# Designing a minibinder against kynurenine formamidase

The target is kynurenine formamidase from Chloroflexota.

Target sequence: MKIFDVSLTIREGMAVWPGENPVVLNRRTKIEEGAHANVSFLSLGAHTGTHVDAPFHFIADGSKVDEMPLEVLIGPAQVVEVPDVVKVINAEVLAGLKIADEPKRILFKTSNSHYWDLDTDEFQTGFVGIDLSASEELVKRGMILVGIDYLSASPYKISKPTHDELLGAQMIIIEGLDLRKVQAGFYTLYCLPLKLHGADGAPARVILIQE

Starting binder sequence: MFPFSDSESSASWLRGFLRFYRRLRREAESGSSGAERARAFIARWRAVARRSPGLRRLAPRLSPEDRALLDDLQR

The predicted pose of the binder on its target:
């Protein structure tokens, strides 16, 4: 049994979506200063680091993150490698990829994963996203969950069409995956978001298990 | 191994989708700028729903109104 932690480390200074509040993670009480315990304060946006999007993110009366079924968040998944030359995942790109009919949870490993090797906290605008044509194809194929290795599933300038299509189909989206150590293949996904009451998304600890 | 398992959690998730489907049906029948997109989405979802027999297992957990929406979706 091999376990892959495909989650980003949440830390102060990490890249966030432009305009989003930065991560605050500070120790309010410290044992080395005489306190009985270390106690930290954490403040972050619901769409920080490795996180899920709920339908409510783009769909006015959509389901919230605390309503996500564990049966969708946990189960068989496929990891598909996208060639580094691909800058946008469109329908033509999907047609050229080795995508199995099952399982219906799909994670895209793209050139985005190289960003996690960089010694920078700068938000990257050139990340690979899934465009509307690919989103429509993923819905047509009956996918129930899609994941990608940067902070948005959609291309930087064109977020609404992709998110509307995927979330409108009640598909769970995982953003901010770290897939550097994962090869294309089949895994059991465990995607465990914080159970935030009524929220549009939440940070998640995401792992892949290969038996 | 998929479609939805017969559980209240899965039924709740389906109800969320059916709320959106009901809104899309109203929009598809309107003269609004979004009507064509709504019709296209409905067509794609009907194609998928017809291939998803597991959805019928959730029907007993649905209200009569939601069950009628599911029937329409799978028609």
């Amino acid at each position: 049994m091999k376990i892959f932690d495909v989650s980003l480390t949440i830390r102060e200074g990490m890249a966030v979506w432009p305009g989003e509040n930065p991560v605050v993670l500070n120790r309010r009480t410290k044992i080395e200063e005489g306190a009985h315990a270390n106690v930290s304060f954490l403040s972050l946006g619901a769409h920080t680091g490795t996180h899920v999007d709920a339908p409510f993110h783009f769909i006015a009366d959509g389901s919230k993150v605390d309503e996500m079924p564990l049966e969708v968040l946990i189960g068989p998944a496929q990891v598909v490698e996208v060639p580094d030359v691909v800058k946008v995942i469109n329908a033509e790109v999907l047609a050229g990829l080795k995508i199995a009919d099952e399982p219906k949870r799909i994670l895209f490993k793209t050139s985005n994963s190289h960003y996690w090797d960089l010694d920078t906290d700068e938000f990257q605008t050139g990340f690979v996203g899934i465009d509307l044509s690919a989103s429509e194809e993923l819905v047509k194929r009956g996918m129930i969950l899609v994941g990608i290795d940067y902070l948005s599933a959609s291309p930087y300038k064109i977020s609404k069409p992709t998110h509307d299509e995927l979330l409108g189909a009640q598909m769970i989206i995982i953003e901010g995956l770290d897939l550097r150590k994962v090869q294309a293949g089949f895994y059991t996904l465990y995607c465990l978001p914080l159970k935030l009451h009524g929220a549009d998304g939440a940070p998640a600890r995401v792992i892949l298990i290969q038996e | 191994m998929f479609p939805f398992s017969d559980s209240e959690s899965s039924a709740s998730w389906l109800r969320g989708f059916l709320r959106f489907y009901r809104r899309l049906r109203r929009e598809a029948e309107s003269g609004s700028s979004g009507a064509e997109r709504a019709r296209a989405f409905i067509a794609r979802w009907r194609a998928v729903a017809r291939r998803s027999p597991g959805l019928r297992r959730l029907a007993p957990r649905l209200s009569p109104e939601d069950r009628a929406l599911l029937d329409d979706l799978q028609r």

All structures and binding outcomes described here are computed predictions, not measurements.

## Helix 1 and the arginines of helix 2

Round 1. In helix 1 of the binder, G16 lightly brushes target S63 and Q170. What does G16->L do?

Result: The mutation is predicted to be severely damaging, and no reliable bound pose emerges. Glycine has no side chain, so leucine probably needs more room than this close approach allows.

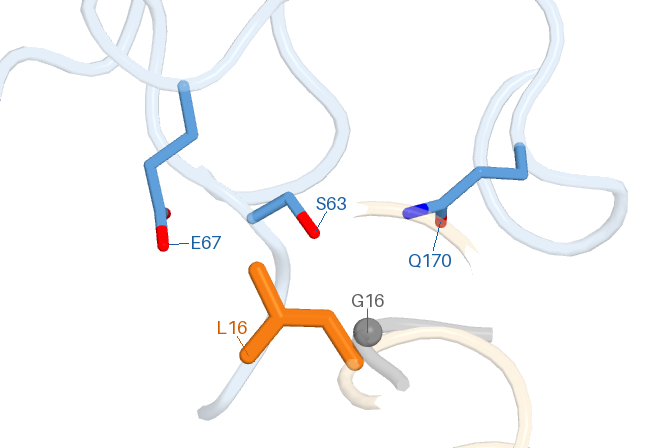
G16->L is overlaid on the parent pose, with the old residue in gray, the new one in orange, and target S63, E67 and Q170 in blue. In every panel, a dashed line is a polar contact in that particular model; only those that persist from model to model count as bonds in the text.

Round 2. In binder helix 2, R44 forms salt bridges with target E136 and E165, and R51 hydrogen-bonds to the backbone of target K140. How does R44->H + R51->Q fare?

Result: The pair is predicted to be harmful. H44 only grazes target K140, R141 and G142, Q51 has no stable contact, and the binder shifts. Losing positive charge beside the glutamates is a plausible cause, though the mutations' effects cannot be separated.

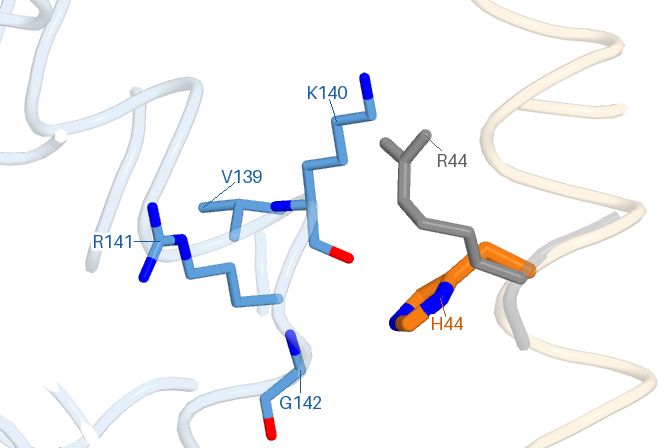
R44->H is shown near target V139, K140, R141 and G142, with the parent overlaid on the variant's pose.

Round 3. Binder W13 nestles against target P55, S63, E67, M68, P69, Q170 and I172, and hydrogen-bonds with Q170. What follows from W13->F?

Result: This is predicted to be very harmful, leaving no dependable pose. Phenylalanine is still aromatic, but it is smaller and lacks the indole NH, which suggests that the site needs tryptophan's breadth, its hydrogen-bond donor, or both.

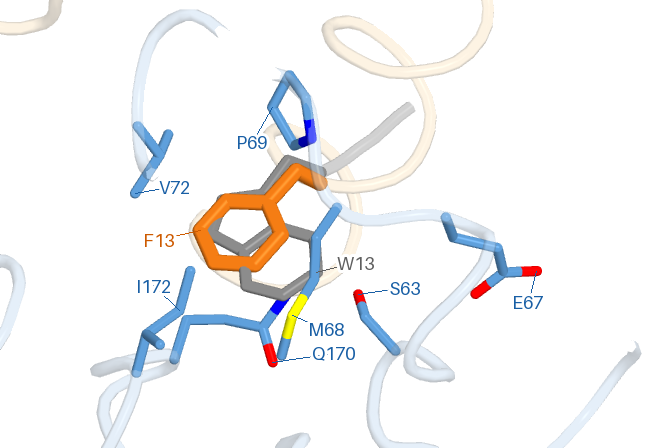
W13->F is shown among target S63, E67, M68, P69, V72, Q170 and I172.

Round 4. Binder W13 occupies that same site, while R51 reaches the backbone of target K140. What happens with W13->G + R51->Q?

Result: The combination is predicted to be highly damaging, and the binder cannot be placed with confidence. Removing the indole could well be enough to explain this, and glycine may also loosen the helix, but Q51 may contribute.

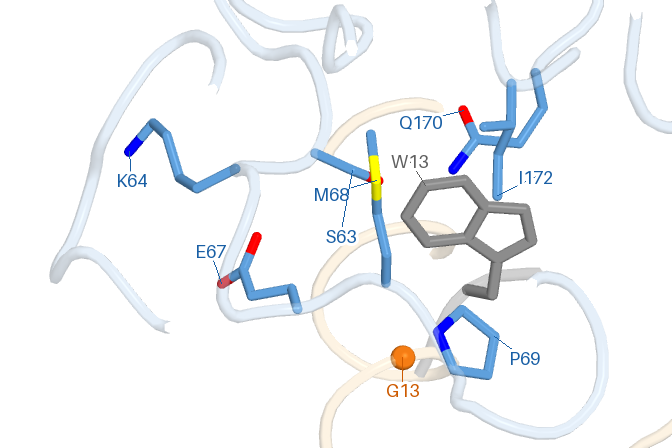
W13->G is shown with target S63, K64, E67, M68, P69, Q170 and I172.

Round 5. Binder F17 rests on target A169 and Q170, and R37 in helix 2 skims target D164. What is the effect of F17->E + R37->M?

Result: Together they are predicted to be strongly damaging, with no convincing pose. One likely cost is putting a carboxylate, which prefers water, where a nonpolar ring covers the target. The share due to M37 is unknown.

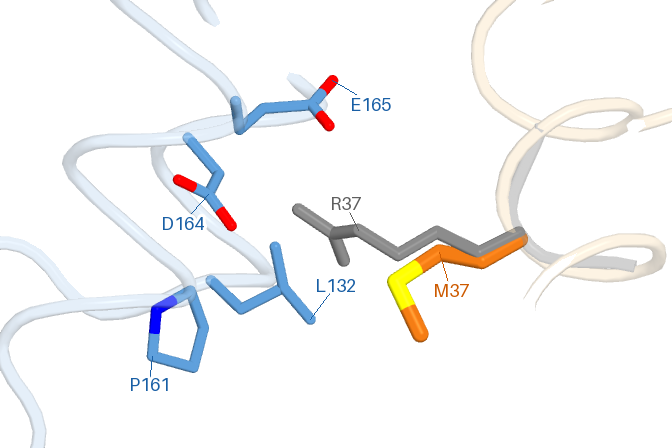
R37->M is overlaid on the parent pose near target L132, P161, D164 and E165.

## Along both helices

Round 6. V48 in binder helix 2 leans against target K140. How does V48->P compare?

Result: Proline is predicted to be highly advantageous, and this variant becomes the parent sequence. P48 makes only glancing contact with target V139, K140 and G142, so the contacts do not explain the gain. Proline often bends or interrupts a helix, and a local change of shape may suit this surface.

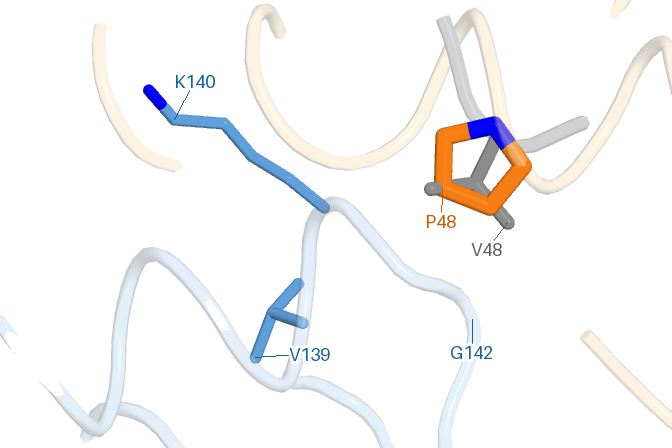
V48->P is shown beside target V139, K140 and G142.

Round 7. R23 in binder helix 1 forms a salt bridge with target D61. What does R23->L do?

Result: The swap is predicted to be severely harmful, and no trustworthy pose remains. Leucine favors helices but cannot pair with aspartate, so the salt bridge appears to be an important anchor.

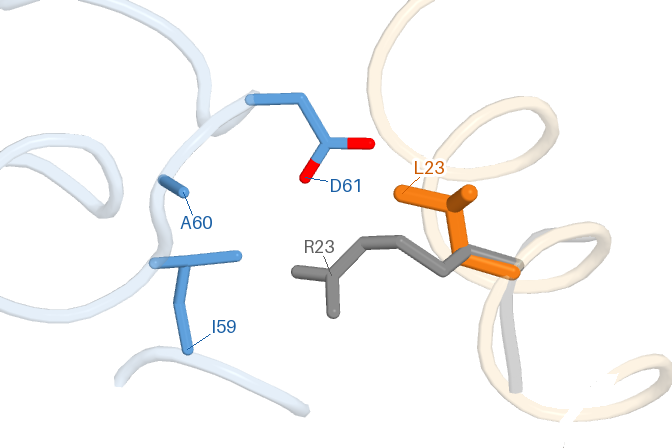
R23->L is overlaid on the parent pose near target I59, A60 and D61.

Round 8. Binder F17 covers target A169 and Q170, and in the current parent R37 forms a salt bridge with target D164. How does F17->Y + R37->T fare?

Result: These mutations are predicted to be very damaging. Y17 keeps Q170 but loses A169, T37 finds no lasting partner, and the pose moves, taking binder F20 off target I59. The added hydroxyl may fit poorly, the lost charge may matter, or both.

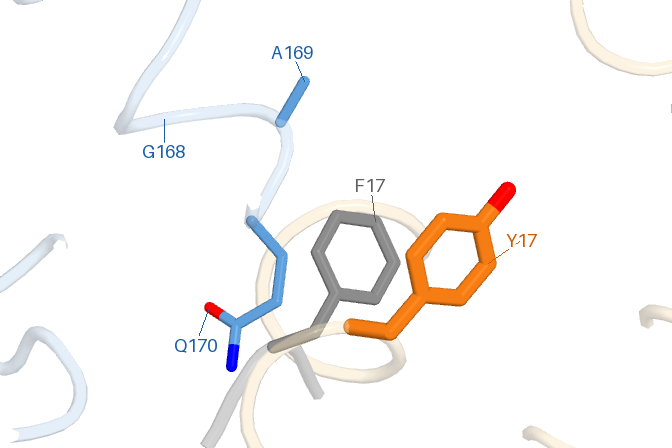
F17->Y is shown against target G168, A169 and Q170.

Round 9. S12 in binder helix 1 just reaches target E67, while F41 in helix 2 lies against target D164 and E165. What comes of S12->R + F41->R?

Result: The pair is predicted to be helpful and joins the parent sequence. R12 settles against E67, and R41 forms a salt bridge with E165 and a hydrogen bond to the D164 backbone. Binder P48 gains contact with target G142, although R37 loses its bridge to D164. Arginine plausibly suits these acidic patches, but neither mutation can be credited alone.

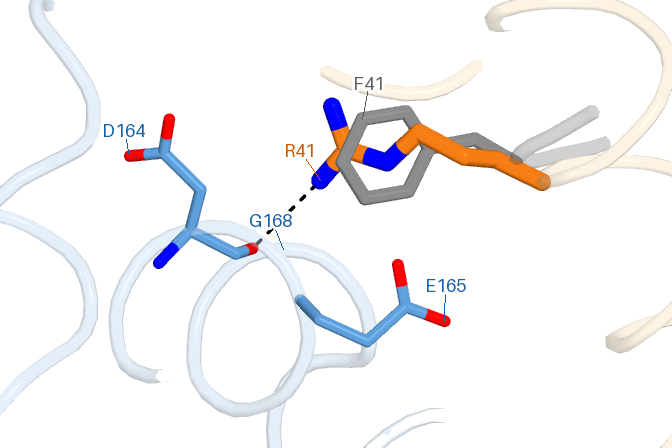
F41->R is shown beside target D164, E165 and G168.

## The N-terminal loop

Round 10. F4 in the binder's opening loop makes faint contact with target E71. What is the effect of F4->L?

Result: Leucine is predicted to be harmless, with no real gain, and the parent sequence stays as it is. L4 has no consistent target contact, which suggests that the ring contributes little here.

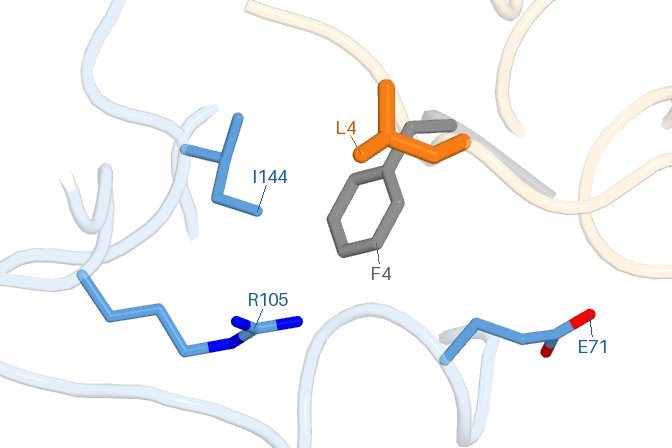
F4->L is shown with target E71, R105 and I144.

Round 11. Neighboring binder residue P3 has no regular partner on the target. What happens with P3->R?

Result: The mutation is predicted to be tolerated, performing about like the parent, and is not kept. R3 forms a salt bridge with target E102 and lies against target K104. On a flexible, exposed loop, such a bridge may only repay the cost of shedding water and restricting motion.

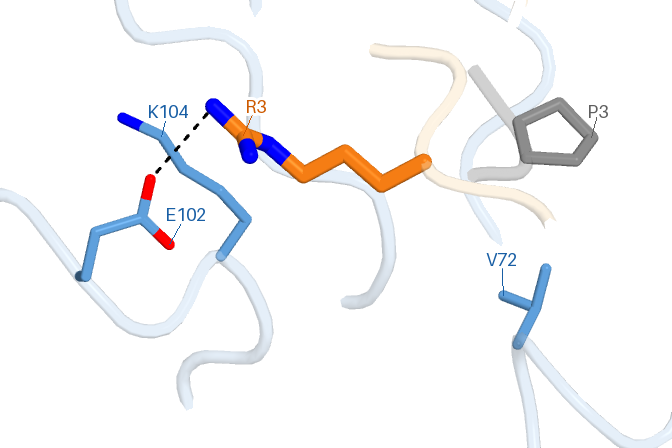
P3->R is shown near target V72, E102 and K104.

## Around target I59, G168 and E165

Round 12. F20 in binder helix 1 sits on target I59 and G168. How does F20->M compare?

Result: With little overall change, methionine is predicted to be tolerated but is not adopted. M20 keeps those partners and adds target P55, while binder W45 picks up G168. A flexible nonpolar chain can apparently stand in for the ring.

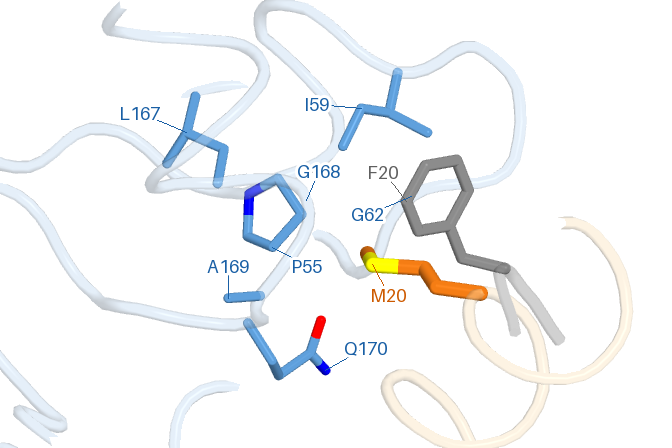
F20->M is shown among target P55, I59, G62, L167, G168, A169 and Q170.

Round 13. Binder R44 lies along target E136 and pairs with the charges of E136 and E165. What does R44->K do?

Result: Lysine is predicted to be strongly harmful. K44 keeps the salt bridges and even adds contact with target K140, so the contacts do not account for the loss. Arginine's flat guanidinium group may offer a hydrogen-bonding geometry that lysine cannot match.

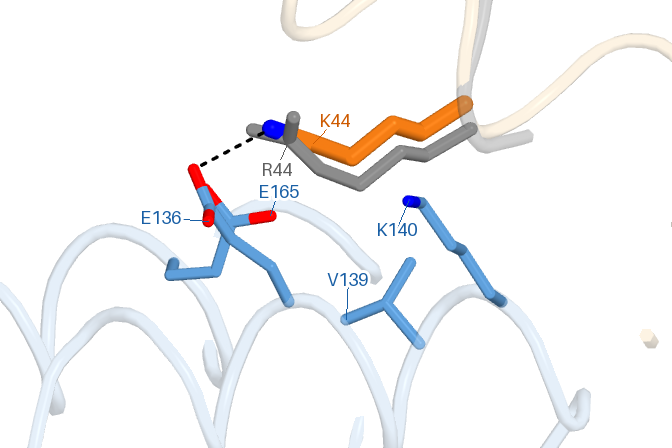
R44->K is shown with target E136, V139, K140 and E165.

Round 14. Binder S9 skims target E67, M68, P69 and E71, R41 engages target D164 and E165, and R44 bridges target E136 and E165. What follows from S9->W + R41->T + R44->Y?

Result: The set is predicted to be highly damaging. The binder shifts, bringing T41 against target K140 and Y44 against K140 and R141, while W9 makes only light contact. Losing the arginines' salt bridges is a likely cause, though no mutation is tested alone.

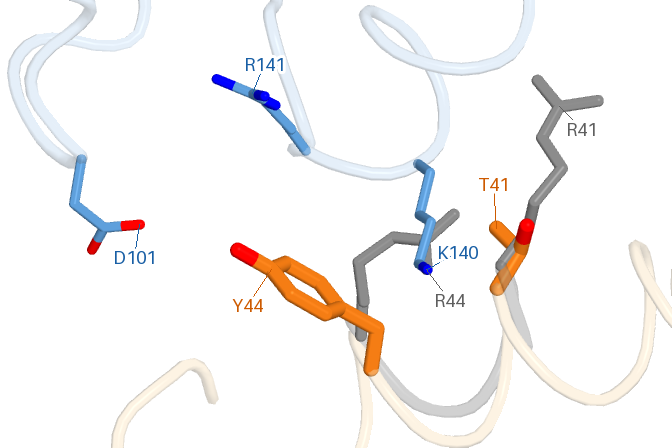
R41->T + R44->Y is shown near target D101, K140 and R141, with the parent overlaid on the variant's pose.

Round 15. Binder F4 grazes target E71, F20 rests on target I59 and G168, and Y21 in helix 1 has no stable target contact. How does F4->L + F20->Y + Y21->H fare?

Result: The combination is predicted to be advantageous and is carried forward. Y20 retains I59 and G168, L4 brushes target P69 and V72, and H21 still lacks a partner. Binder R19 gains packing against target D61, R41 trades its hydrogen bond to target D164 for packing, and R51 nears the like-charged target K104. F4->L is neutral alone, hinting that Y20 or H21 matters, but the contacts offer no clear cause.

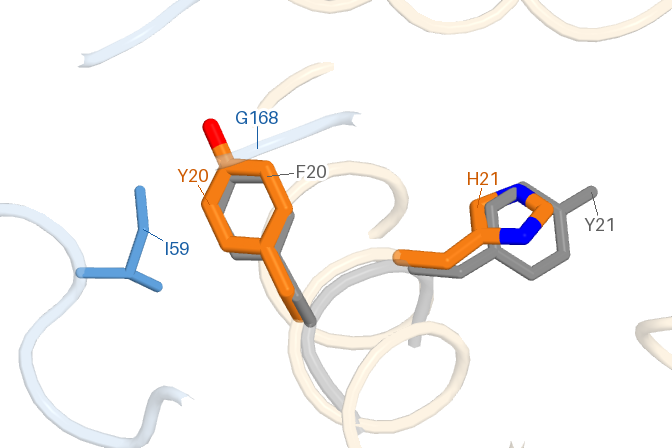
F20->Y + Y21->H is shown with target I59 and G168.

## The whole interface

The best design is the one from round 15, carrying F4->L + S12->R + F20->Y + Y21->H + F41->R + V48->P. Relative to the start, these mutations are together predicted to be highly advantageous, and the interface is modelled with confidence.

Final binder sequence: MFPLSDSESSARWLRGFLRYHRRLRREAESGSSGAERARARIARWRAPARRSPGLRRLAPRLSPEDRALLDDLQR

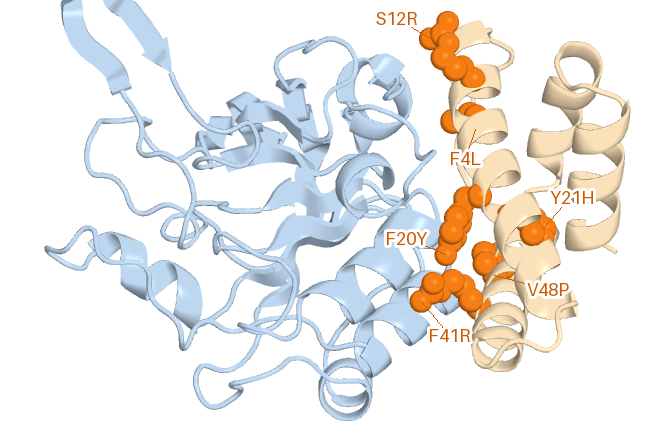
The final complex is shown with the target in pale blue, the binder in pale orange, and side chains that differ from the start as orange spheres.

On binder helix 1, the predictions favor tryptophan at 13 against the target surface around M68, P69 and Q170, glycine at 16, and arginine at 23 facing target D61. Phenylalanine seems preferred at 17, although its replacements are tested only alongside changes at 37. Position 20 is more permissive, accepting an aromatic ring or methionine over target I59 and G168.

On helix 2, they favor proline at 48 and arginine at 44 to meet target E136 and E165. Arginine at 41, also facing E165, is favored jointly with arginine at 12 beside target E67. Single mutations at loop positions 3 and 4 make little difference.

The predictions argue against shrinking W13, putting leucine's bulk at 16, and removing the arginines at 23 and 44. At 44, even lysine, with the same charge and salt bridges, is expected to be a poor substitute.